The binder covers a surface of Helicobacter pylori urease accessory protein UreG where the two ends of the target chain lie near a strand and its neighboring loops. Hydrophobic side chains mix here with charged ones, mostly acidic. The binder, a 63-residue miniprotein, meets them with its second and third helices and the loop between.

Target sequence: MVKIGVCGPVGSGKTALIEALTRHMSKDYDMAVITNDIYTKEDAEFMCKNSVMPRERIIGVETGGCPHTAIREDASMNLEAVEEMHGRFPNLELLLIESGGDNLSATFNPELADFTIFVIDVAEGDKIPRKGGPGITRSDLLVINKIDLAPYVGADLKVMERDSKKMRGEKPFIFTNIRAKEGLDDVIAWIKRNALLED

Starting binder sequence: MTPEEKFREFLLKNLGNSEDAKRYMAYFKRFVGKSGFPLEYKERRAEFTIELARRLLEKRAKR

Structure prediction before any mutation:
């Protein structure tokens, strides 16, 4: 299986992206989800509400309020969840791992994530890309979500494009409105081409 | 033969020295070549990568 880490600030759209990916890809790919943002059975059931994913394909990891440690220095609970998922589904192709919290500096342990998607949004303006940090500069894909809010918050998407190109070099970024499925096909195409070797 | 050598031989037979072969080798090195992984784990990831590549080649040949 290939493991994709999805990280970014709280409210950026990580969970919405994961739900949208599972909805659109799970019929063609054997998929599962590990999330560090679910604390109860009710949270796991809520995550399944608008997805085609059976509950056994979603594992919640309780981090005790230290979410960056759970995906980096002390990844034992997440690594155990990966092994549990592999045991349940030996033919698993794609495993999505959602980070918890709002850690802009968080990186995934190399054993947890083969590829990383960093999700930000325009709700707080257009300055995030030029602030840099590991999510902006080192993620395999940057998703800039909620682009429909740009005129309402005074964010300039051309500024975000310029700054993202400067900070990332050749690393790709995609503007999205996940709820409206705008840019989602480009994210799916990136996953297929880069994480799953498709054309 | 190492997992990398096996995959390189697979690519040469099926794609030659094409740009696609270079892309697939870069993926393989990234996905399998990480230091610190046990050999058994690397072998499993190499087999997964070969299966992905074979599936795509079959799709291209039929369509």
């Amino acid at each position: 299986m290939v493991k994709i880490g999805v990280c970014g600030p709280v409210g950026s759209g990580k969970t919405a992206l994961i739900e949208a990916l599972t909805r659109h890809m799970s019929k063609d790919y054997d998929m599962a989800v590990i999330t560090n943002d679910i604390y109860t059975k009710e949270d796991a059931e809520f995550m399944c509400k608008n997805s085609v994913m059976p509950r056994e394909r979603i594992i919640g990891v309780e981090t005790g309020g230290c979410p960056h440690t759970a995906i980096r220095e002390d990844a034992s609970m997440n690594l155990e969840a990966v092994e549990e998922m592999h045991g349940r589904f030996p033919n698993l192709e794609l495993l999505l791992i959602e980070s918890g919290g709002d850690n802009l500096s968080a990186t995934f342990n190399p054993e947890l994530a083969d590829f990383t998607i960093f999700v930000i949004d325009v709700a707080e303006g257009d300055k995030i890309p030029r602030k840099g940090g590991p999510g902006i500069t080192r993620s395999d894909l940057l998703v800039i979500n909620k682009i429909d809010l740009a005129p309402y918050v005074g964010a300039d998407l051309k500024v975000m494009e310029r700054d993202s190109k400067k900070m990332r070099g050749e690393k790709p970024f995609i503007f999205t409105n996940i709820r409206a499925k705008e840019g989602l096909d480009d994210v799916i195409a990136w996953i297929k081409r880069n994480a799953l070797l498709e054309d | 033969m190492t997992p990398e050598e096996k995959f390189r031989e697979f690519l040469l037979k099926n794609l030659g020295n094409s740009e696609d072969a270079k892309r697939y080798m870069a993926y393989f090195k990234r996905f399998v070549g990480k230091s610190g992984f046990p050999l058994e784990y690397k072998e499993r990831r190499a087999e997964f990568t070969i299966e992905l590549a074979r599936r795509l080649l079959e799709k291209r040949a039929k369509r």

All structures and binding effects described here are computed, not measured.

The first step combines Phe31→Leu, Ser35→Gly and Gly36→Asp. Phe31, on the binder's second helix, rests against target Val2 and Asp114, while the two loop residues make no lasting contact. Predicted binding is greatly improved, and all three mutations are kept. Leu31 still touches Asp114, and binder Arg44 gains a salt bridge to target Glu83. Relocating the flexible glycine may help the loop turn, but no mutation can be credited alone.

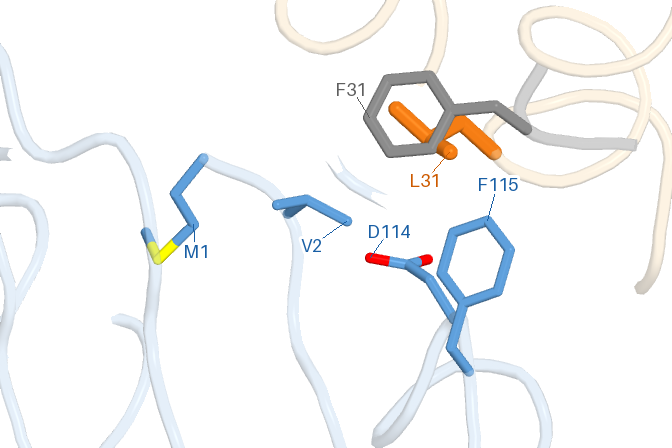
Phe31→Leu near target Val2 and Asp114, with the old side chain gray, the new one orange and target residues blue. Throughout, dashed lines are the polar contacts of just the one model drawn; some don't hold up in repeat predictions, and the text doesn't count them.

Next, Leu31→Val shortens the side chain lying against target Asp114. The mutation is predicted to be neutral, so leucine stays. Valine reaches the same aspartate, suggesting that either aliphatic residue can supply this contact.

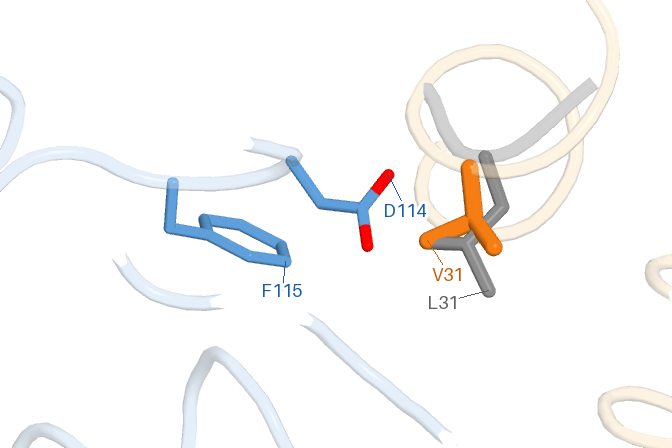
Leu31→Val beside target Asp114 and Phe115.

Arg30→His, Tyr41→Lys and Arg44→Leu come together. Binder Arg30 hydrogen-bonds to the backbone of target Asp114, lies against Phe115 and pairs with Asp140. On the third helix, Tyr41 only grazes the target, and Arg44 meets target Glu83 and His86. Predicted binding is sharply reduced, and the set is dropped. The binder can no longer be placed reliably, perhaps because two salt bridges are removed at once.

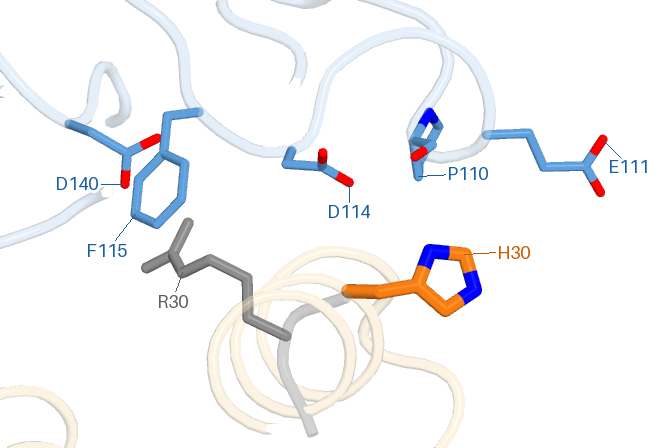
Arg30→His with target Asp114, Phe115 and Asp140.

The next step makes Arg23→Trp, Tyr27→Thr and Leu56→Val. All three original residues contact the target's C-terminal stretch around Leu197, with Arg23 and Tyr27 hydrogen-bonding to its backbone. The combination is predicted to be strongly deleterious and is set aside. No dependable pose emerges. Threonine and valine may be too short to reach this stretch, and tryptophan cannot reproduce arginine's hydrogen bonding.

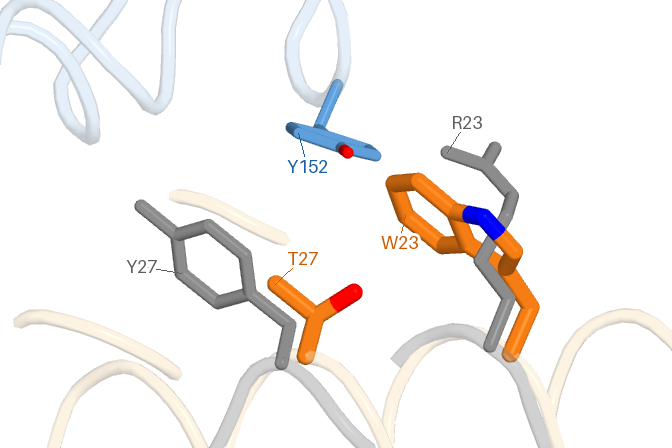
Arg23→Trp and Tyr27→Thr near target Tyr152, with the old binder overlaid on the new pose.

Tyr27→Asp, Arg44→Trp and Phe48→Leu span both contact helices. Tyr27 lies against target Phe115, Ala195 and Leu197, Arg44 pairs with target Glu83, and Phe48 covers target Met1, Val2 and Glu93. This step is predicted to diminish binding greatly and is not kept. The binder's placement becomes uncertain. A carboxylate among hydrophobic groups is a plausible cost, though the other mutations may contribute.

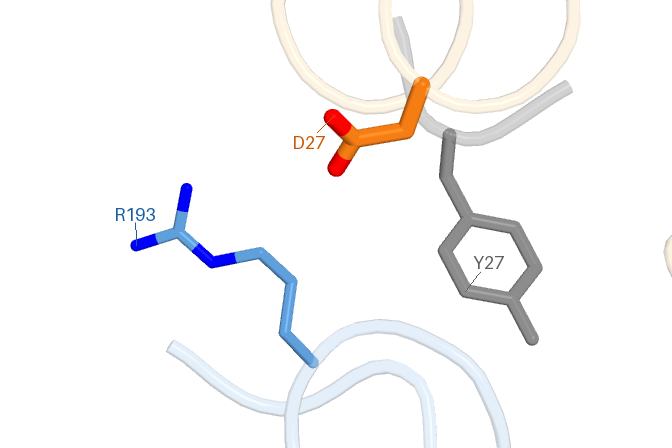
Tyr27→Asp near target Arg193, with the old binder overlaid on the new pose.

Arg60→Tyr, near the end of the third helix, replaces a salt-bridge partner of target Asp199. Predicted binding is reduced, so arginine remains. The tyrosine finds no stable contact, and although binder Lys59 and Arg63 now pair with target Glu198 and Asp199, binder Leu56 loses target Leu197. The acidic tail appears to favor a positive charge at position 60.

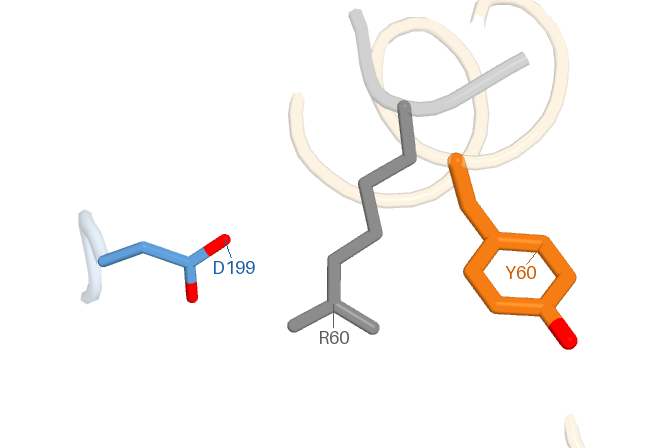
Arg60→Tyr beside target Asp199.

Phe48→Ser exchanges the ring over target Met1, Val2 and Glu93 for a small polar group. Predicted binding is essentially unchanged, and Phe48 is retained. Serine makes no lasting contact, while binder Leu31 picks up target Phe115. Such adjustments may compensate, or the ring may contribute less than its contacts suggest.

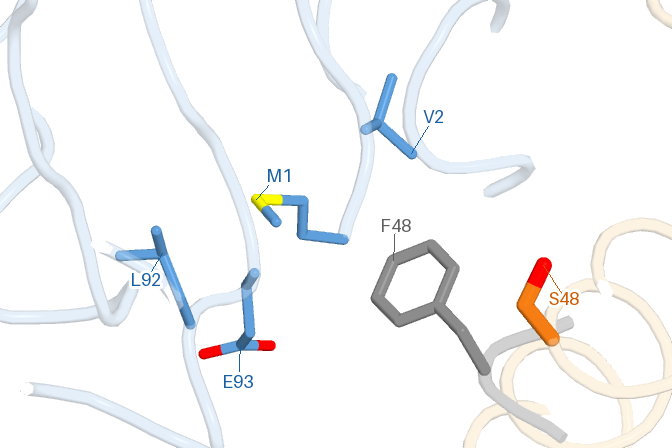
Phe48→Ser with target Met1, Val2 and Glu93.

Arg30→Tyr alters the residue spanning target Asp114, Phe115 and Asp140. The predicted effect is neutral, leaving the best design so far in place. Tyrosine still leans on Phe115 and offers Asp140 a hydrogen bond instead of a salt bridge. A long side chain with a donor at its tip seems sufficient, even without charge.

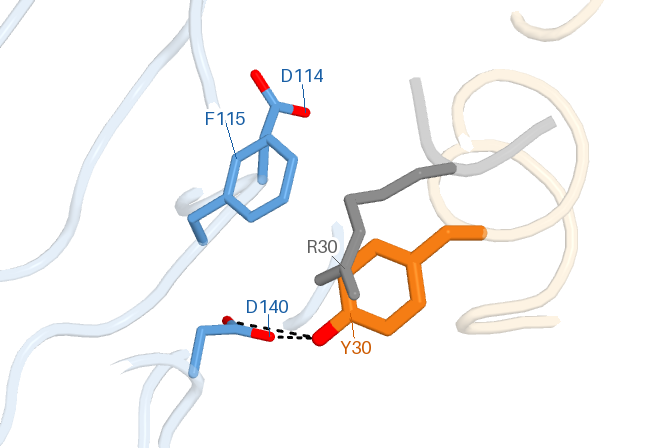
Arg30→Tyr with target Asp114, Phe115 and Asp140.

Phe7→Val falls in the first helix, where the phenylalanine has no persistent contact with the target. It is predicted to boost binding greatly and is carried forward. Valine also stays off the target, but binder Tyr24 gains a hydrogen bond to the backbone of target Leu197, while other contacts with the tail disappear. The helices may settle differently, although the contacts do not explain so large a gain.

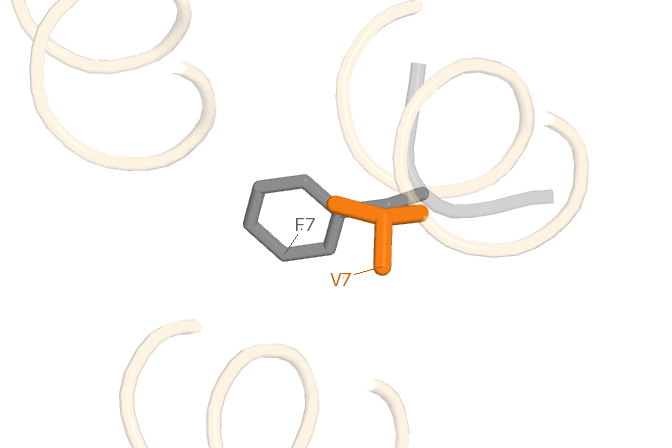
Phe7→Val, with no target residue close enough to draw.

Leu52→Trp enlarges a third-helix residue nestled against target Leu196 and Leu197. Predicted binding is greatly reduced, and leucine stays. Tryptophan reaches target Tyr29 and Glu93 but gives up Leu197, and binder Tyr41 loses its hydrogen bond to target Lys3. The bulky ring probably disturbs how the helix sits.

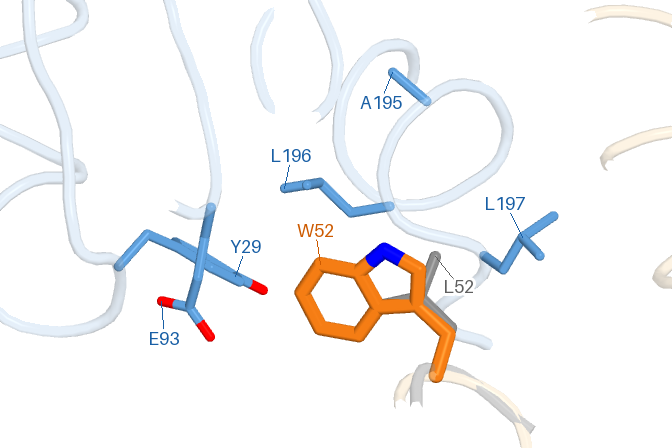
Leu52→Trp among target Tyr29, Glu93, Leu196 and Leu197.

Phe28→Tyr adds a hydroxyl to a second-helix residue with no regular target partner. This is predicted to be neutral and is not adopted here. Tyrosine likewise finds no partner, and hydrogen bonds gained and lost elsewhere may offset each other.

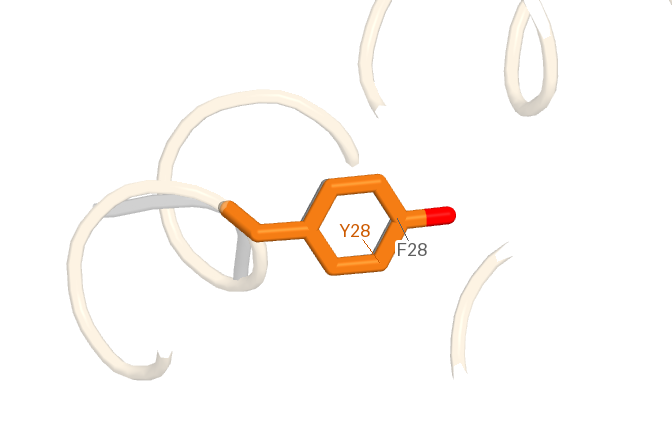
Phe28→Tyr, with no target residue near enough to show.

Arg23→Leu, Arg30→Leu and Leu31→Asn run along the second helix. Arg23 bonds to the target backbone at Arg193 and Glu198, Arg30 pairs with target Asp140, and Leu31 touches target Asp114. The trio is predicted to be highly deleterious and is discarded. The modelled complex has no trustworthy arrangement, possibly because leucine side chains cannot replace the arginines' polar links.

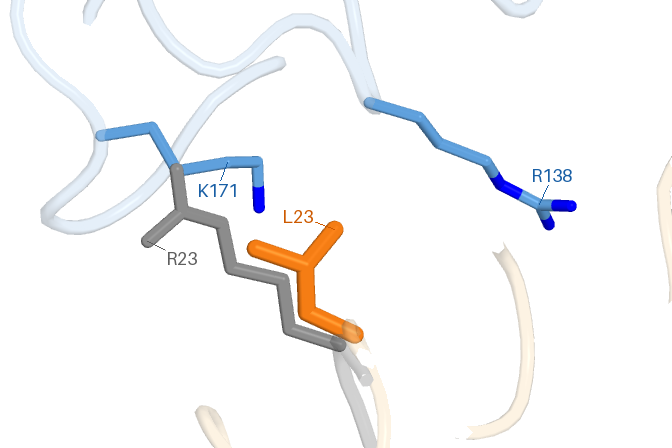
Arg23→Leu near target Arg138 and Lys171, with the old binder overlaid on the new pose.

Phe28→Tyr returns alongside Glu9→Ala and Arg45→Gln. Of the original residues, only Arg45 engages the target, bonding to the Met1 backbone and pairing with Asp114 while sitting near positively charged Lys3. Predicted binding is slightly improved, and all three join the best design so far. Gln45 keeps the backbone bond, and binder Tyr27 and Leu31 gain contact with target Val2. Relief of repulsion may outweigh the lost salt bridge, though this step does not isolate that effect.

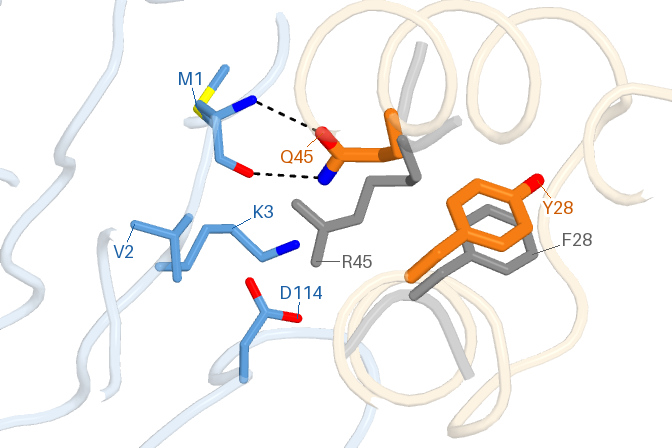
Arg45→Gln and Phe28→Tyr with target Met1, Val2, Lys3 and Asp114.

Another step brings Phe37→Lys, Tyr41→Glu and Lys62→Ala. In the loop, Phe37 rests on target Glu111, while Tyr41 hydrogen-bonds to target Lys3 and Lys62 has no lasting partner. Predicted binding is about the same, so none is kept. Lys37 now lies near target Lys3 and Glu41 near target Glu83, both like-charge pairings. Exposure to water may soften their cost.

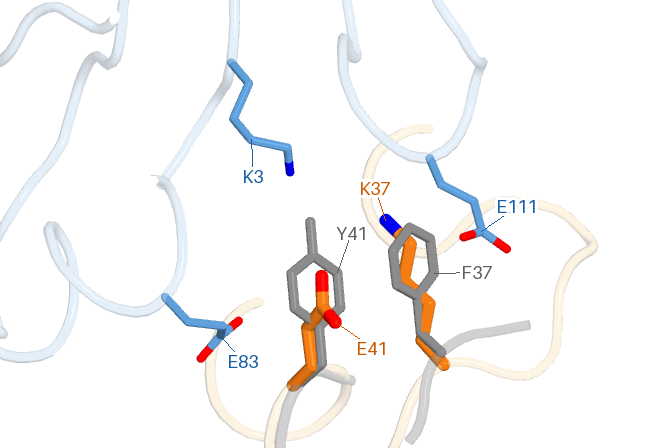
Tyr41→Glu and Phe37→Lys with target Lys3, Glu83 and Glu111.

Arg55→Asp reverses the charge of a third-helix residue paired with target Glu93. The mutation is predicted to diminish binding, and arginine is retained. Aspartate makes no stable contact, probably because it is both shorter and repelled by the glutamate.

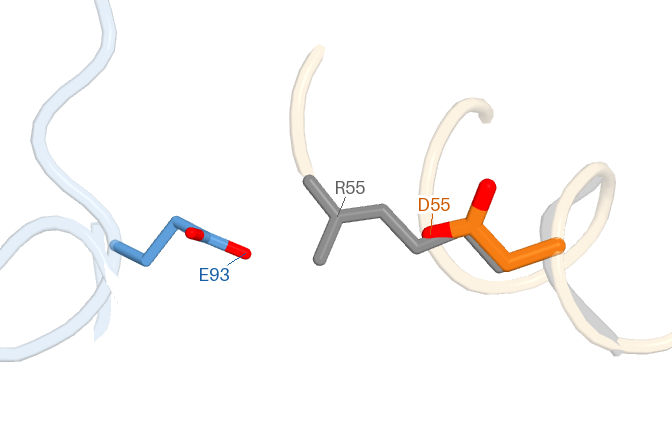
Arg55→Asp beside target Glu93.

Lys34→Arg keeps the charge of a loop residue touching target Pro110. Predicted binding is effectively unchanged, and lysine stays. Arginine preserves that contact and adds hydrogen bonds to the backbone of target Ala113 and Asp114. These may gain little over the bonds to water that they replace.

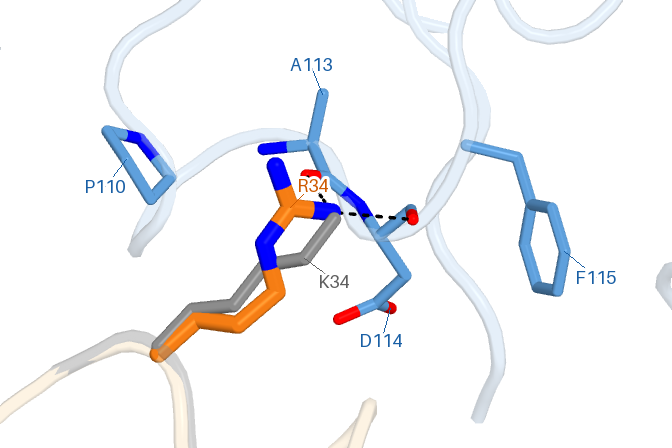
Lys34→Arg with target Pro110, Ala113 and Asp114.

Tyr27→Asp is now combined with Lys34→Gly and Phe37→Lys. Tyr27 sits among target Val2, Phe115, Ala195 and Leu197, and the loop residues touch target Pro110 and Glu111. Predicted binding is severely reduced, and the mutations are dropped. No reliable pose is found, as in every step that replaces Tyr27. That pattern points to the tyrosine, although it is never mutated alone.

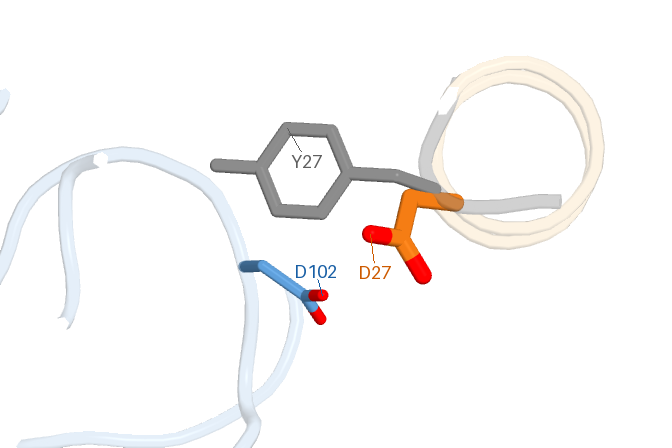
Tyr27→Asp near target Asp102, with the old binder overlaid on the new pose.

The best design overall carries Phe7→Val, Glu9→Ala, Phe28→Tyr, Phe31→Leu, Ser35→Gly, Gly36→Asp and Arg45→Gln. Its predicted binding is greatly improved over the start, and its interface is modelled with confidence.

Final binder sequence: MTPEEKVRAFLLKNLGNSEDAKRYMAYYKRLVGKGDFPLEYKERQAEFTIELARRLLEKRAKR

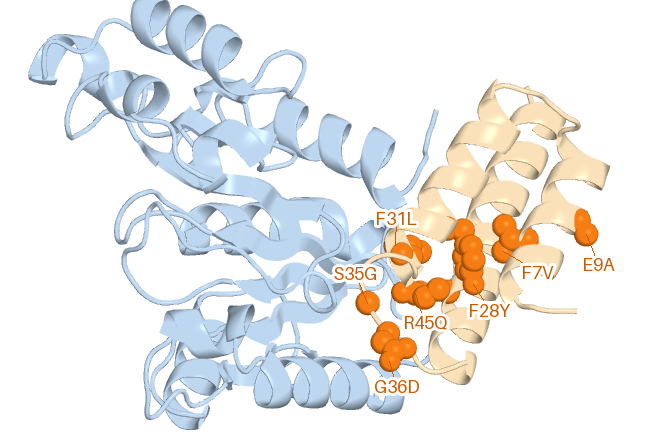
The final complex, with the target pale blue, the binder pale orange and side chains that differ from the start as orange spheres.

Against this surface, the predictions favor a binder with a hydrophobic center flanked by positive charges. Binder Tyr27 appears to anchor that center, covering target Val2, Phe115 and Leu197 while bonding to the Ala195 backbone. Leucine suits binder position 52, and leucine or valine suits 31. Arginines at 55 and 60 match target Glu93 and Asp199, while position 30 accepts arginine or tyrosine to reach target Asp140. Binder Arg23 and Arg44 may also matter, though the evidence comes only from combined mutations.

The predictions also favor valine at position 7, away from the interface, and, as parts of combined steps, Gly35 and Asp36 in the loop and an uncharged glutamine at 45. Binder positions 34, 37, 41 and 48 tolerate some variation. The changes to avoid are a bulky ring at 52, an acid at 55, loss of the charge at 60 and, most likely, a small or acidic replacement for Tyr27.